Substitutions in an antibody Fv against a DUF4476 domain-containing protein

The target was a DUF4476 domain-containing protein from Flavobacteriaceae.

Target sequence: MKLTNDQFEASAYIFEKANGNKKTEYEEELIAESGLAELKPNELKIQIINGLNSGLYSDSNERISAYWTLSKIHDTNLIHDFRKWLKTEFENQEPLAVYQLMIALGNLEEPIFNKNRTGSAFNETELNLRDAENYLKSL

Starting Fv, numbered sequentially along each chain: VH: QVQLQESGAGLVKPSETLSLTCGVAGGLSSDPIYSWIRQPPGKGLEWIGEIFFNGLTYYNPSLKSRVTISVDTSKSQFSLKLSSVTAADTAVYYCARRDFDFLTRTISVYWGQGTLVTVSS VL: DIQMTQSPSILSASVGDRVTITCRASQSVDDFLAWYQQKPGKAPTLVIYDASNLQSGVPSRFSGTESGTEFTLTISSLQPDDFATYYCQQDNYLPKTFGQGTKLEIK

In silico complex, binder last:
Amino acid sequence: MKLTNDQFEASAYIFEKANGNKKTEYEEELIAESGLAELKPNELKIQIINGLNSGLYSDSNERISAYWTLSKIHDTNLIHDFRKWLKTEFENQEPLAVYQLMIALGNLEEPIFNKNRTGSAFNETELNLRDAENYLKSL
Amino acid sequence: QVQLQESGAGLVKPSETLSLTCGVAGGLSSDPIYSWIRQPPGKGLEWIGEIFFNGLTYYNPSLKSRVTISVDTSKSQFSLKLSSVTAADTAVYYCARRDFDFLTRTISVYWGQGTLVTVSS
Amino acid sequence: DIQMTQSPSILSASVGDRVTITCRASQSVDDFLAWYQQKPGKAPTLVIYDASNLQSGVPSRFSGTESGTEFTLTISSLQPDDFATYYCQQDNYLPKTFGQGTKLEIK
């Protein structure tokens, strides 16, 4: 089942809550309205992974939301999935999706960004693509 | 070292659209929340609304019919449009960014310097 | 909307004083309350988040406490840099709402 933008946001809150982060009332309301509140976090994780792997999300903004949502789990078992998706997004020249996956991997302590970089990586498309390529080559 | 800077016309005629841009420099974050807040001269602060990097928006119900917040990630900018303005919309307008580090559970909030927008005929 | 009522509106004090500023929410906002400091002509800066957490770089003389729907900002020994207007803000409910402010003035 394809998730909407609101459902991706609710999923992120569900994952953050499962990690012990307290949610505000409006965040809890979004979870309740999403129709996802009855799913166990692991079931929701698997649904998102399967949607990505089956090509359900053809729009790069949808895939970016999915990567963002999955990163909230902070699960090192996802490193292999993030690497696989990073390679695909890099080959397809999707720099915003590449950036989101670089952040997801960095949050899992992967050496994805060159050590000499400082400041804003968000709008440094060429450096992000270079570093993603270097990371993938080192695997 | 996140830096935010508001820009746009400082004088707007009644019934027209107030349009502001916030330029963003510095700071890594995968999911910053960008917001607009206003302060009429000599008065308190009013939250206008916020936008996530993925385009989701939340607006103050008192302004919802007139307000649009959008983001342009290619230019590291986000914007405010407020339509059908009246003298009551005269205020200093601030843009802000909220970062949450879920590993350390710390919050950082960064504000622009503010820009006065006057609604006058 | 959640109304945030601050008291006092104006507080006159001297350097070295212990001061308290109170913010009352019209209903429970849990601990999702922030305190901001604003100096004339400047943007607000975050002092306290989640009712009692001191923001990085803020002097330890600032503290926040909570009892039910009442929140208190305390400055234990007032310094010249602390004269400003203080706002509370709740973010448990949308719209996010601010108190009307407390102006802390030199006596």

All structures and changes in binding described here came from computational modelling of the interface, and none was measured.

The first mutant carried heavy-chain D31T in CDR-H1. The aspartate had formed a salt bridge with target K72 and a hydrogen bond to target W68, while lying near the like-charged target E16. Predicted affinity decreased, and D31 was retained. The mutant could not be placed reliably on the target, so its contacts were unknown, but a neutral threonine could not have preserved the salt bridge.

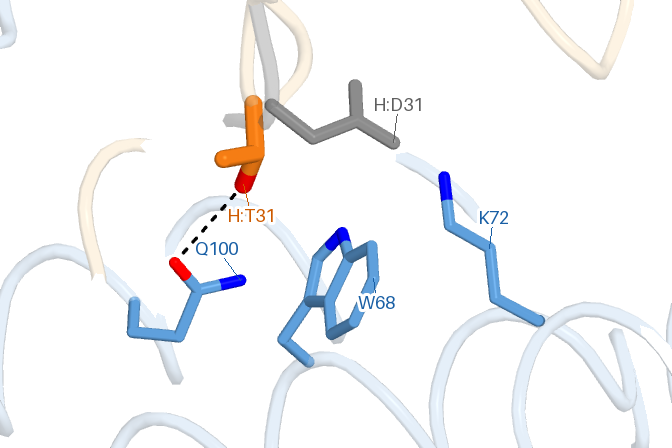
Heavy-chain D31T is shown with target W68, K72 and Q100, with the old side chain in gray, the new one in orange and target residues in blue. Throughout, dashed lines are the polar contacts of just the one model drawn; the discussion ignores those that don't recur across predictions.

Heavy-chain D31E lengthened the same partner of target K72 and W68 by one methylene group, keeping its charge. This substitution was predicted to diminish binding and was dropped. Again no dependable binding geometry emerged. Together the two results suggested that the site needed both the charge and the short reach of aspartate, perhaps to meet target K72 without crowding E16.

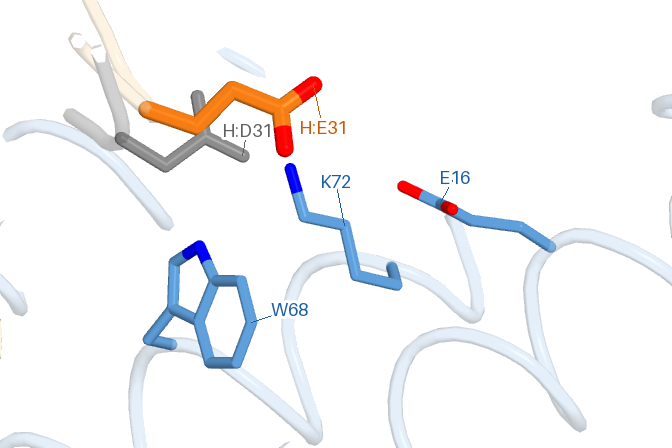
Heavy-chain D31E is shown beside target E16, W68 and K72.

Heavy-chain G27S added a side chain to a CDR-H1 residue that had only grazed target G119 and S120. The result was a predicted loss, so glycine stayed. The modelled complex was too uncertain to explain it, although the loop may have relied on a backbone conformation that glycine adopts more easily than serine.

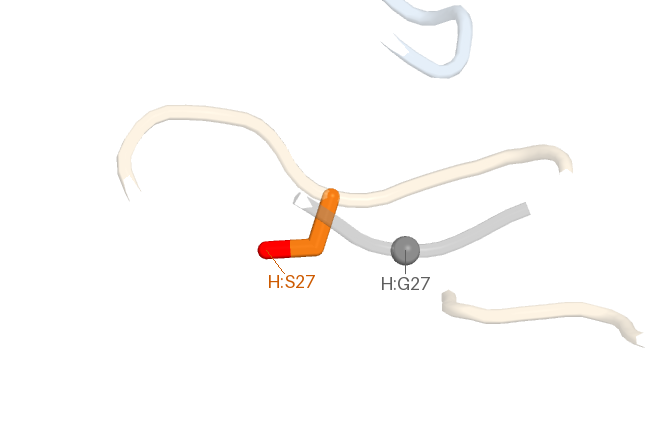
Heavy-chain G27S is shown with no target residue near enough to be drawn.

In CDR-H2, heavy-chain F52R replaced a phenylalanine that had made only marginal contact with target E9 and Y13. Predicted affinity increased greatly, and the mutant became the best design so far. The arginine formed a salt bridge with target E9 and a hydrogen bond to target Y26. A long, cationic hydrogen-bond donor probably suited this patch of carboxylate and tyrosine side chains much better than a nonpolar ring had.

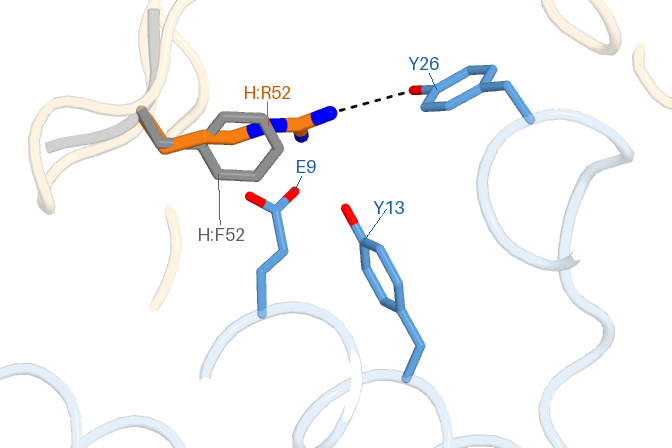
Heavy-chain F52R is shown among target E9, Y13 and Y26.

With R52 in place, heavy-chain S30M altered a CDR-H1 serine that lay loosely against target W68, Q100, I103 and N107. Predicted binding was essentially unchanged, and the substitution was not kept. Methionine did pack against target I103 and N107, but the cost of ordering its flexible side chain may have cancelled the benefit.

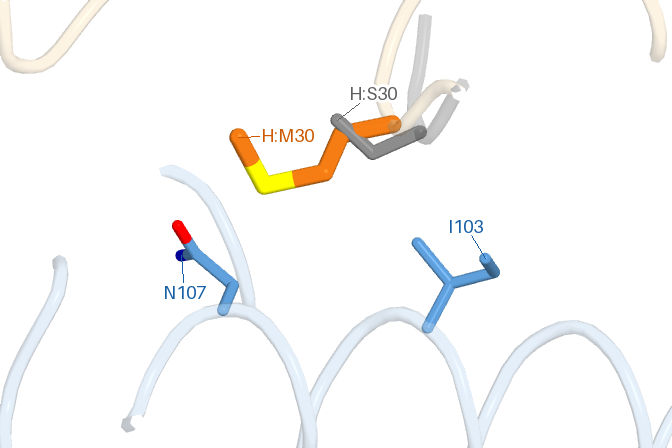
Heavy-chain S30M is shown with target I103 and N107.

Heavy-chain L28F, in the same loop, exchanged a leucine that had rested on target F113 and A121 for an aromatic residue. It was expected to enhance affinity and joined F52R in the best design so far. The phenylalanine made only light contact with target Y99, I103 and S120, so the contacts did not readily explain the gain. The larger ring may have been better placed to reach the nonpolar surface around Y99 and I103.

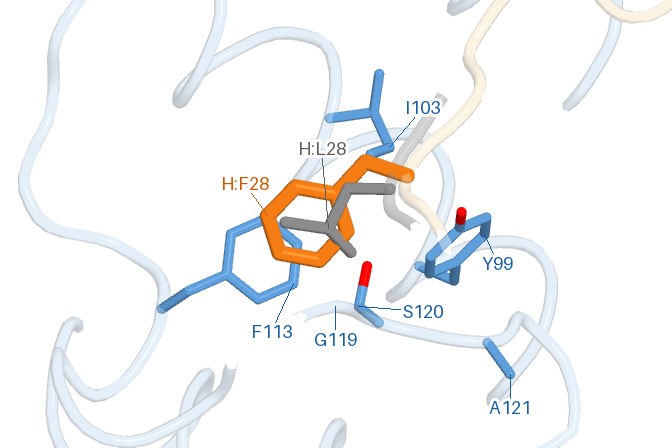
Heavy-chain L28F is shown with nearby target residues, including Y99, I103, F113 and A121.

Heavy-chain F53N put a small amide in place of a CDR-H2 ring that had packed against target I64 and W68. Predicted affinity held about level, and F53 remained. The Fv shifted on the target, and the asparagine hydrogen-bonded to target W68, lay against Y99 and F122, and made a backbone hydrogen bond to Q100. Heavy-chain G26 and F28 gained contacts along target R117 to G119, while heavy-chain R52 lost its hydrogen bond to target Y26. The rearrangement apparently traded one set of interactions for another of similar worth.

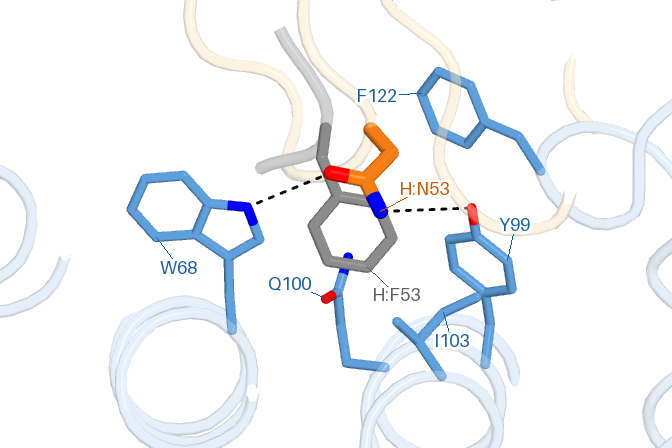
Heavy-chain F53N is shown near target W68, Y99, Q100 and F122, with the earlier binder superimposed on the new pose.

Light-chain K96L changed a CDR-L3 lysine that had leaned on target Y26. A predicted gain followed, and the substitution was carried forward with heavy-chain F52R and L28F. Leucine contacted the same tyrosine, plausibly supplying nonpolar surface without the cost of partly burying a charge. Adjustments in the heavy chain may also have contributed, as its E50, R52 and N54 gained packing against target Y26, E27 and N5, respectively. Heavy-chain L56 and R105, however, lost a contact with target E9 and a hydrogen bond to target N21, respectively.

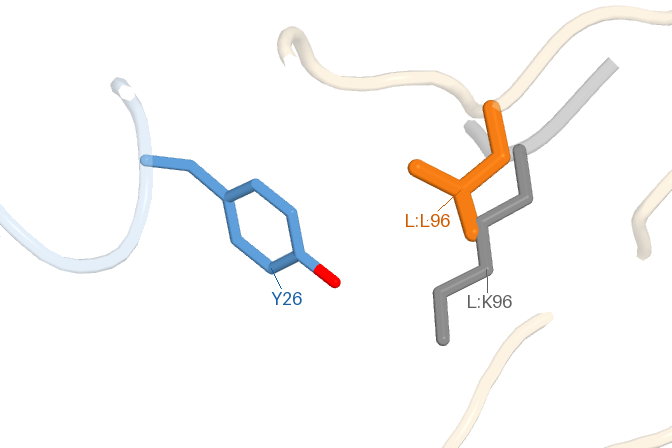
Light-chain K96L is shown next to target Y26.

Heavy-chain Y58V shortened a CDR-H2 residue that also lay against target Y26 in the best design so far. This mutant was expected to reduce affinity and was set aside. Valine scarcely reached Y26, and heavy-chain E50 lost both its hydrogen bond and its packing with that residue. Although heavy-chain R52 gained a salt bridge to target E9, the smaller side chain seemed to have loosened the enclosure around the target tyrosine.

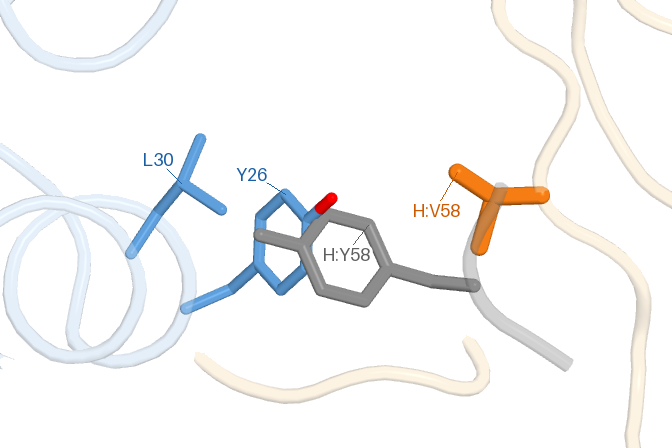
Heavy-chain Y58V is shown with target Y26 and L30.

Heavy-chain F53M replaced the ring on target I64 and W68 with a flexible hydrophobic chain. The predicted loss was large, and phenylalanine was kept. Methionine found no consistent partner on the target. Heavy-chain E50 and R52 also lost their packing on target Y26, with R52 turning to target E9. Hydrophobicity alone was evidently insufficient here, and methionine appeared to give up the ring's fit without the compensating polar contacts that asparagine had found.

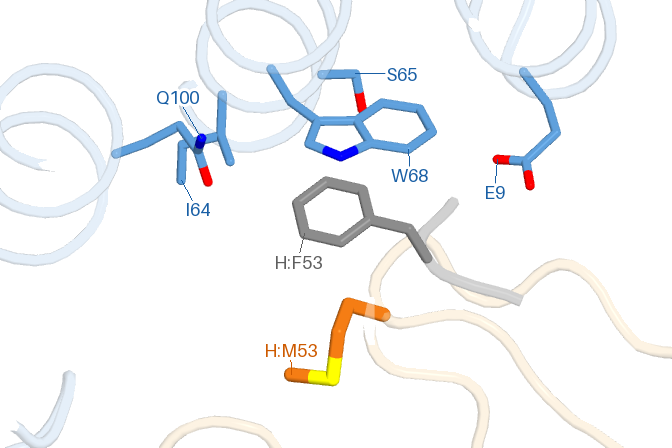
Heavy-chain F53M is shown with target E9, I64, S65, W68 and Q100.

Light-chain D30K reversed the charge of a CDR-L1 residue that had formed a salt bridge with target K22. There was no appreciable change in predicted affinity, and the aspartate stayed. The lysine paired with target E25 instead. With both charges available on this stretch of the target, one salt bridge probably stood in for the other.

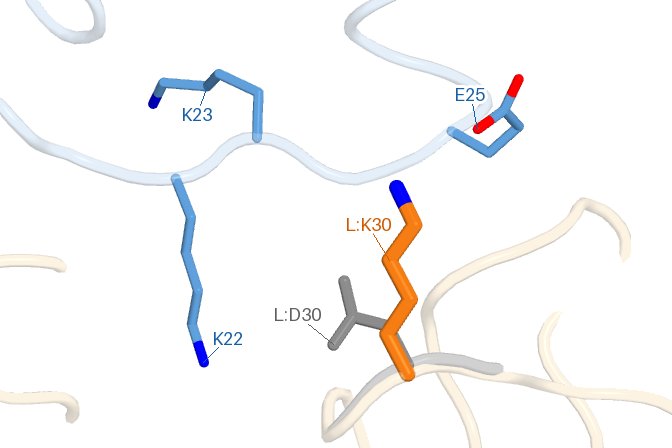
Light-chain D30K is shown beside target K22, K23 and E25.

Heavy-chain Y58W enlarged the aromatic side chain that rested on target Y26. Binding was predicted to remain about the same, and the substitution was not adopted. Tryptophan kept the Y26 contact and extended to target L30, while the packing of heavy-chain R52 moved from target Y26 to E9. Considered alongside valine, this suggested that the position needed enough bulk to reach Y26 but profited little from more.

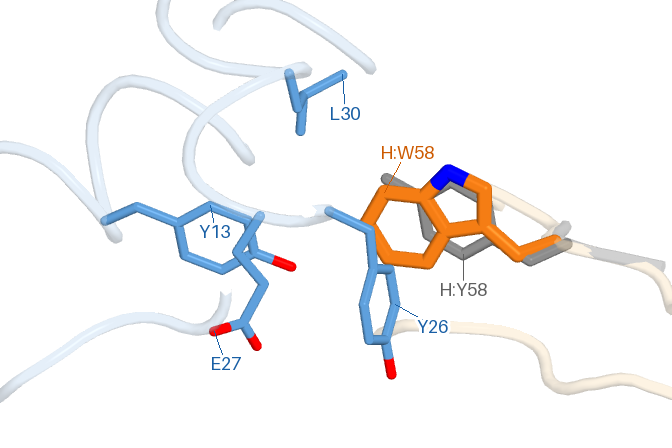
Heavy-chain Y58W is shown among target Y13, Y26, E27 and L30.

Heavy-chain E50H replaced a CDR-H2 glutamate that had both hydrogen-bonded to target Y26 and packed against it. Predicted affinity decreased, leaving E50 in place. Histidine only brushed the tyrosine, and heavy-chain R52 lost its hold on Y26 and its packing on target E27. New heavy-chain contacts with target E9 and N5 did not make up the difference. The carboxylate had probably helped to position both the target tyrosine and the neighboring arginine.

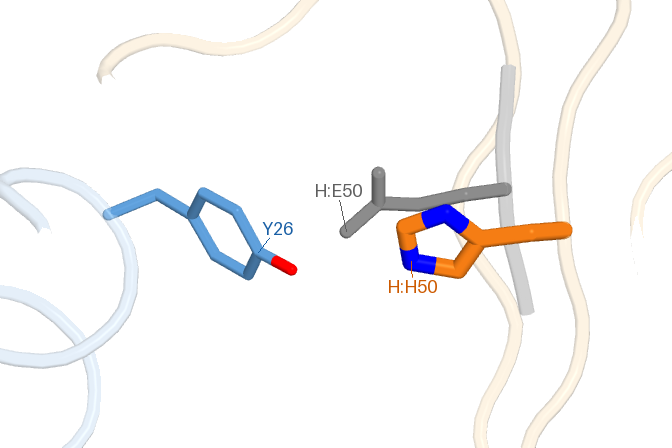
Heavy-chain E50H is shown next to target Y26.

Heavy-chain F53Y added a hydroxyl group to the ring that sat on target I64 and W68. The addition was predicted to diminish binding and was not retained. Tyrosine stayed against W68 and hydrogen-bonded to target Q100, but it no longer packed against I64. The new bond may have been too little to repay the lost nonpolar contact and the desolvation of the hydroxyl.

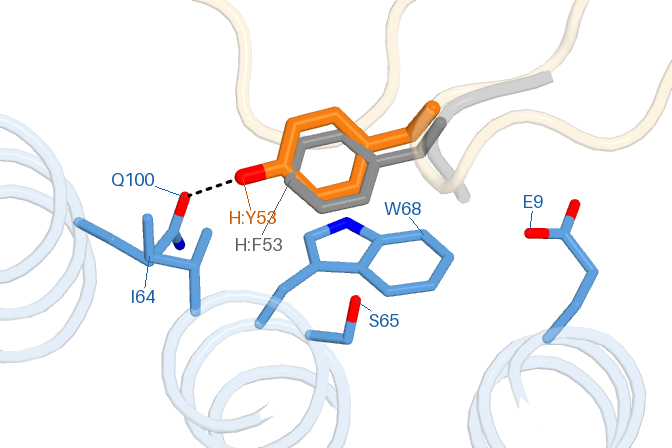
Heavy-chain F53Y is shown with target E9, I64, S65, W68 and Q100.

The best design overall combined heavy-chain L28F+F52R with light-chain K96L. Its interface was modelled with confidence, and its predicted affinity was far higher than that of the starting Fv.

Final Fv: VH: QVQLQESGAGLVKPSETLSLTCGVAGGFSSDPIYSWIRQPPGKGLEWIGEIRFNGLTYYNPSLKSRVTISVDTSKSQFSLKLSSVTAADTAVYYCARRDFDFLTRTISVYWGQGTLVTVSS VL: DIQMTQSPSILSASVGDRVTITCRASQSVDDFLAWYQQKPGKAPTLVIYDASNLQSGVPSRFSGTESGTEFTLTISSLQPDDFATYYCQQDNYLPLTFGQGTKLEIK

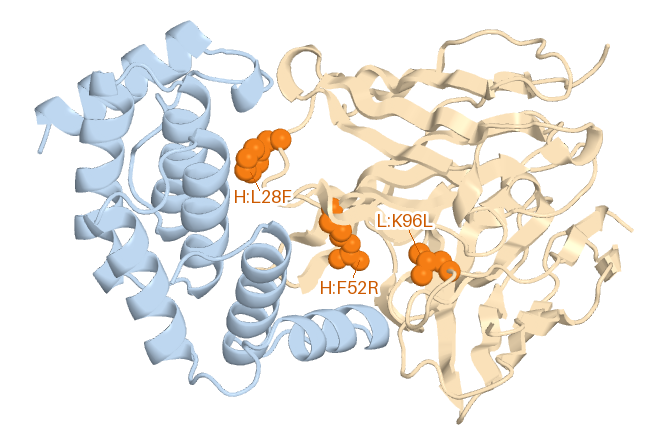
The final complex is shown with the target in pale blue, the binder in pale orange and the side chains that differ from the start as orange spheres.

The predictions favored a binder that surrounded target Y26 with both polar and nonpolar partners. These were glutamate at heavy-chain 50, an aromatic ring at heavy-chain 58, leucine at light-chain 96 and, above all, arginine at heavy-chain 52. In the final model that arginine hydrogen-bonded to target Y13 and Y26 and formed a salt bridge with E27. On the neighboring helices, the predictions favored phenylalanine at heavy-chain 53 against target I64 and W68, aspartate at heavy-chain 31 opposite target K72, and phenylalanine at heavy-chain 28, which finally packed against target Y99 and I103. CDR-H3 and light-chain F32 and N92 supplied further contacts around target N21 to Y26, although these were never varied.

Position 30 of each chain tolerated the one substitution tried there, and heavy-chain 53 tolerated asparagine with a shift in pose. The heavy-chain changes to avoid, according to the predictions, were serine for G27, threonine or glutamate for D31, histidine for E50, valine for Y58, and tyrosine or especially methionine for F53. New contacts generally brought no predicted gain when they came at the expense of the existing fit around target Y26 or I64.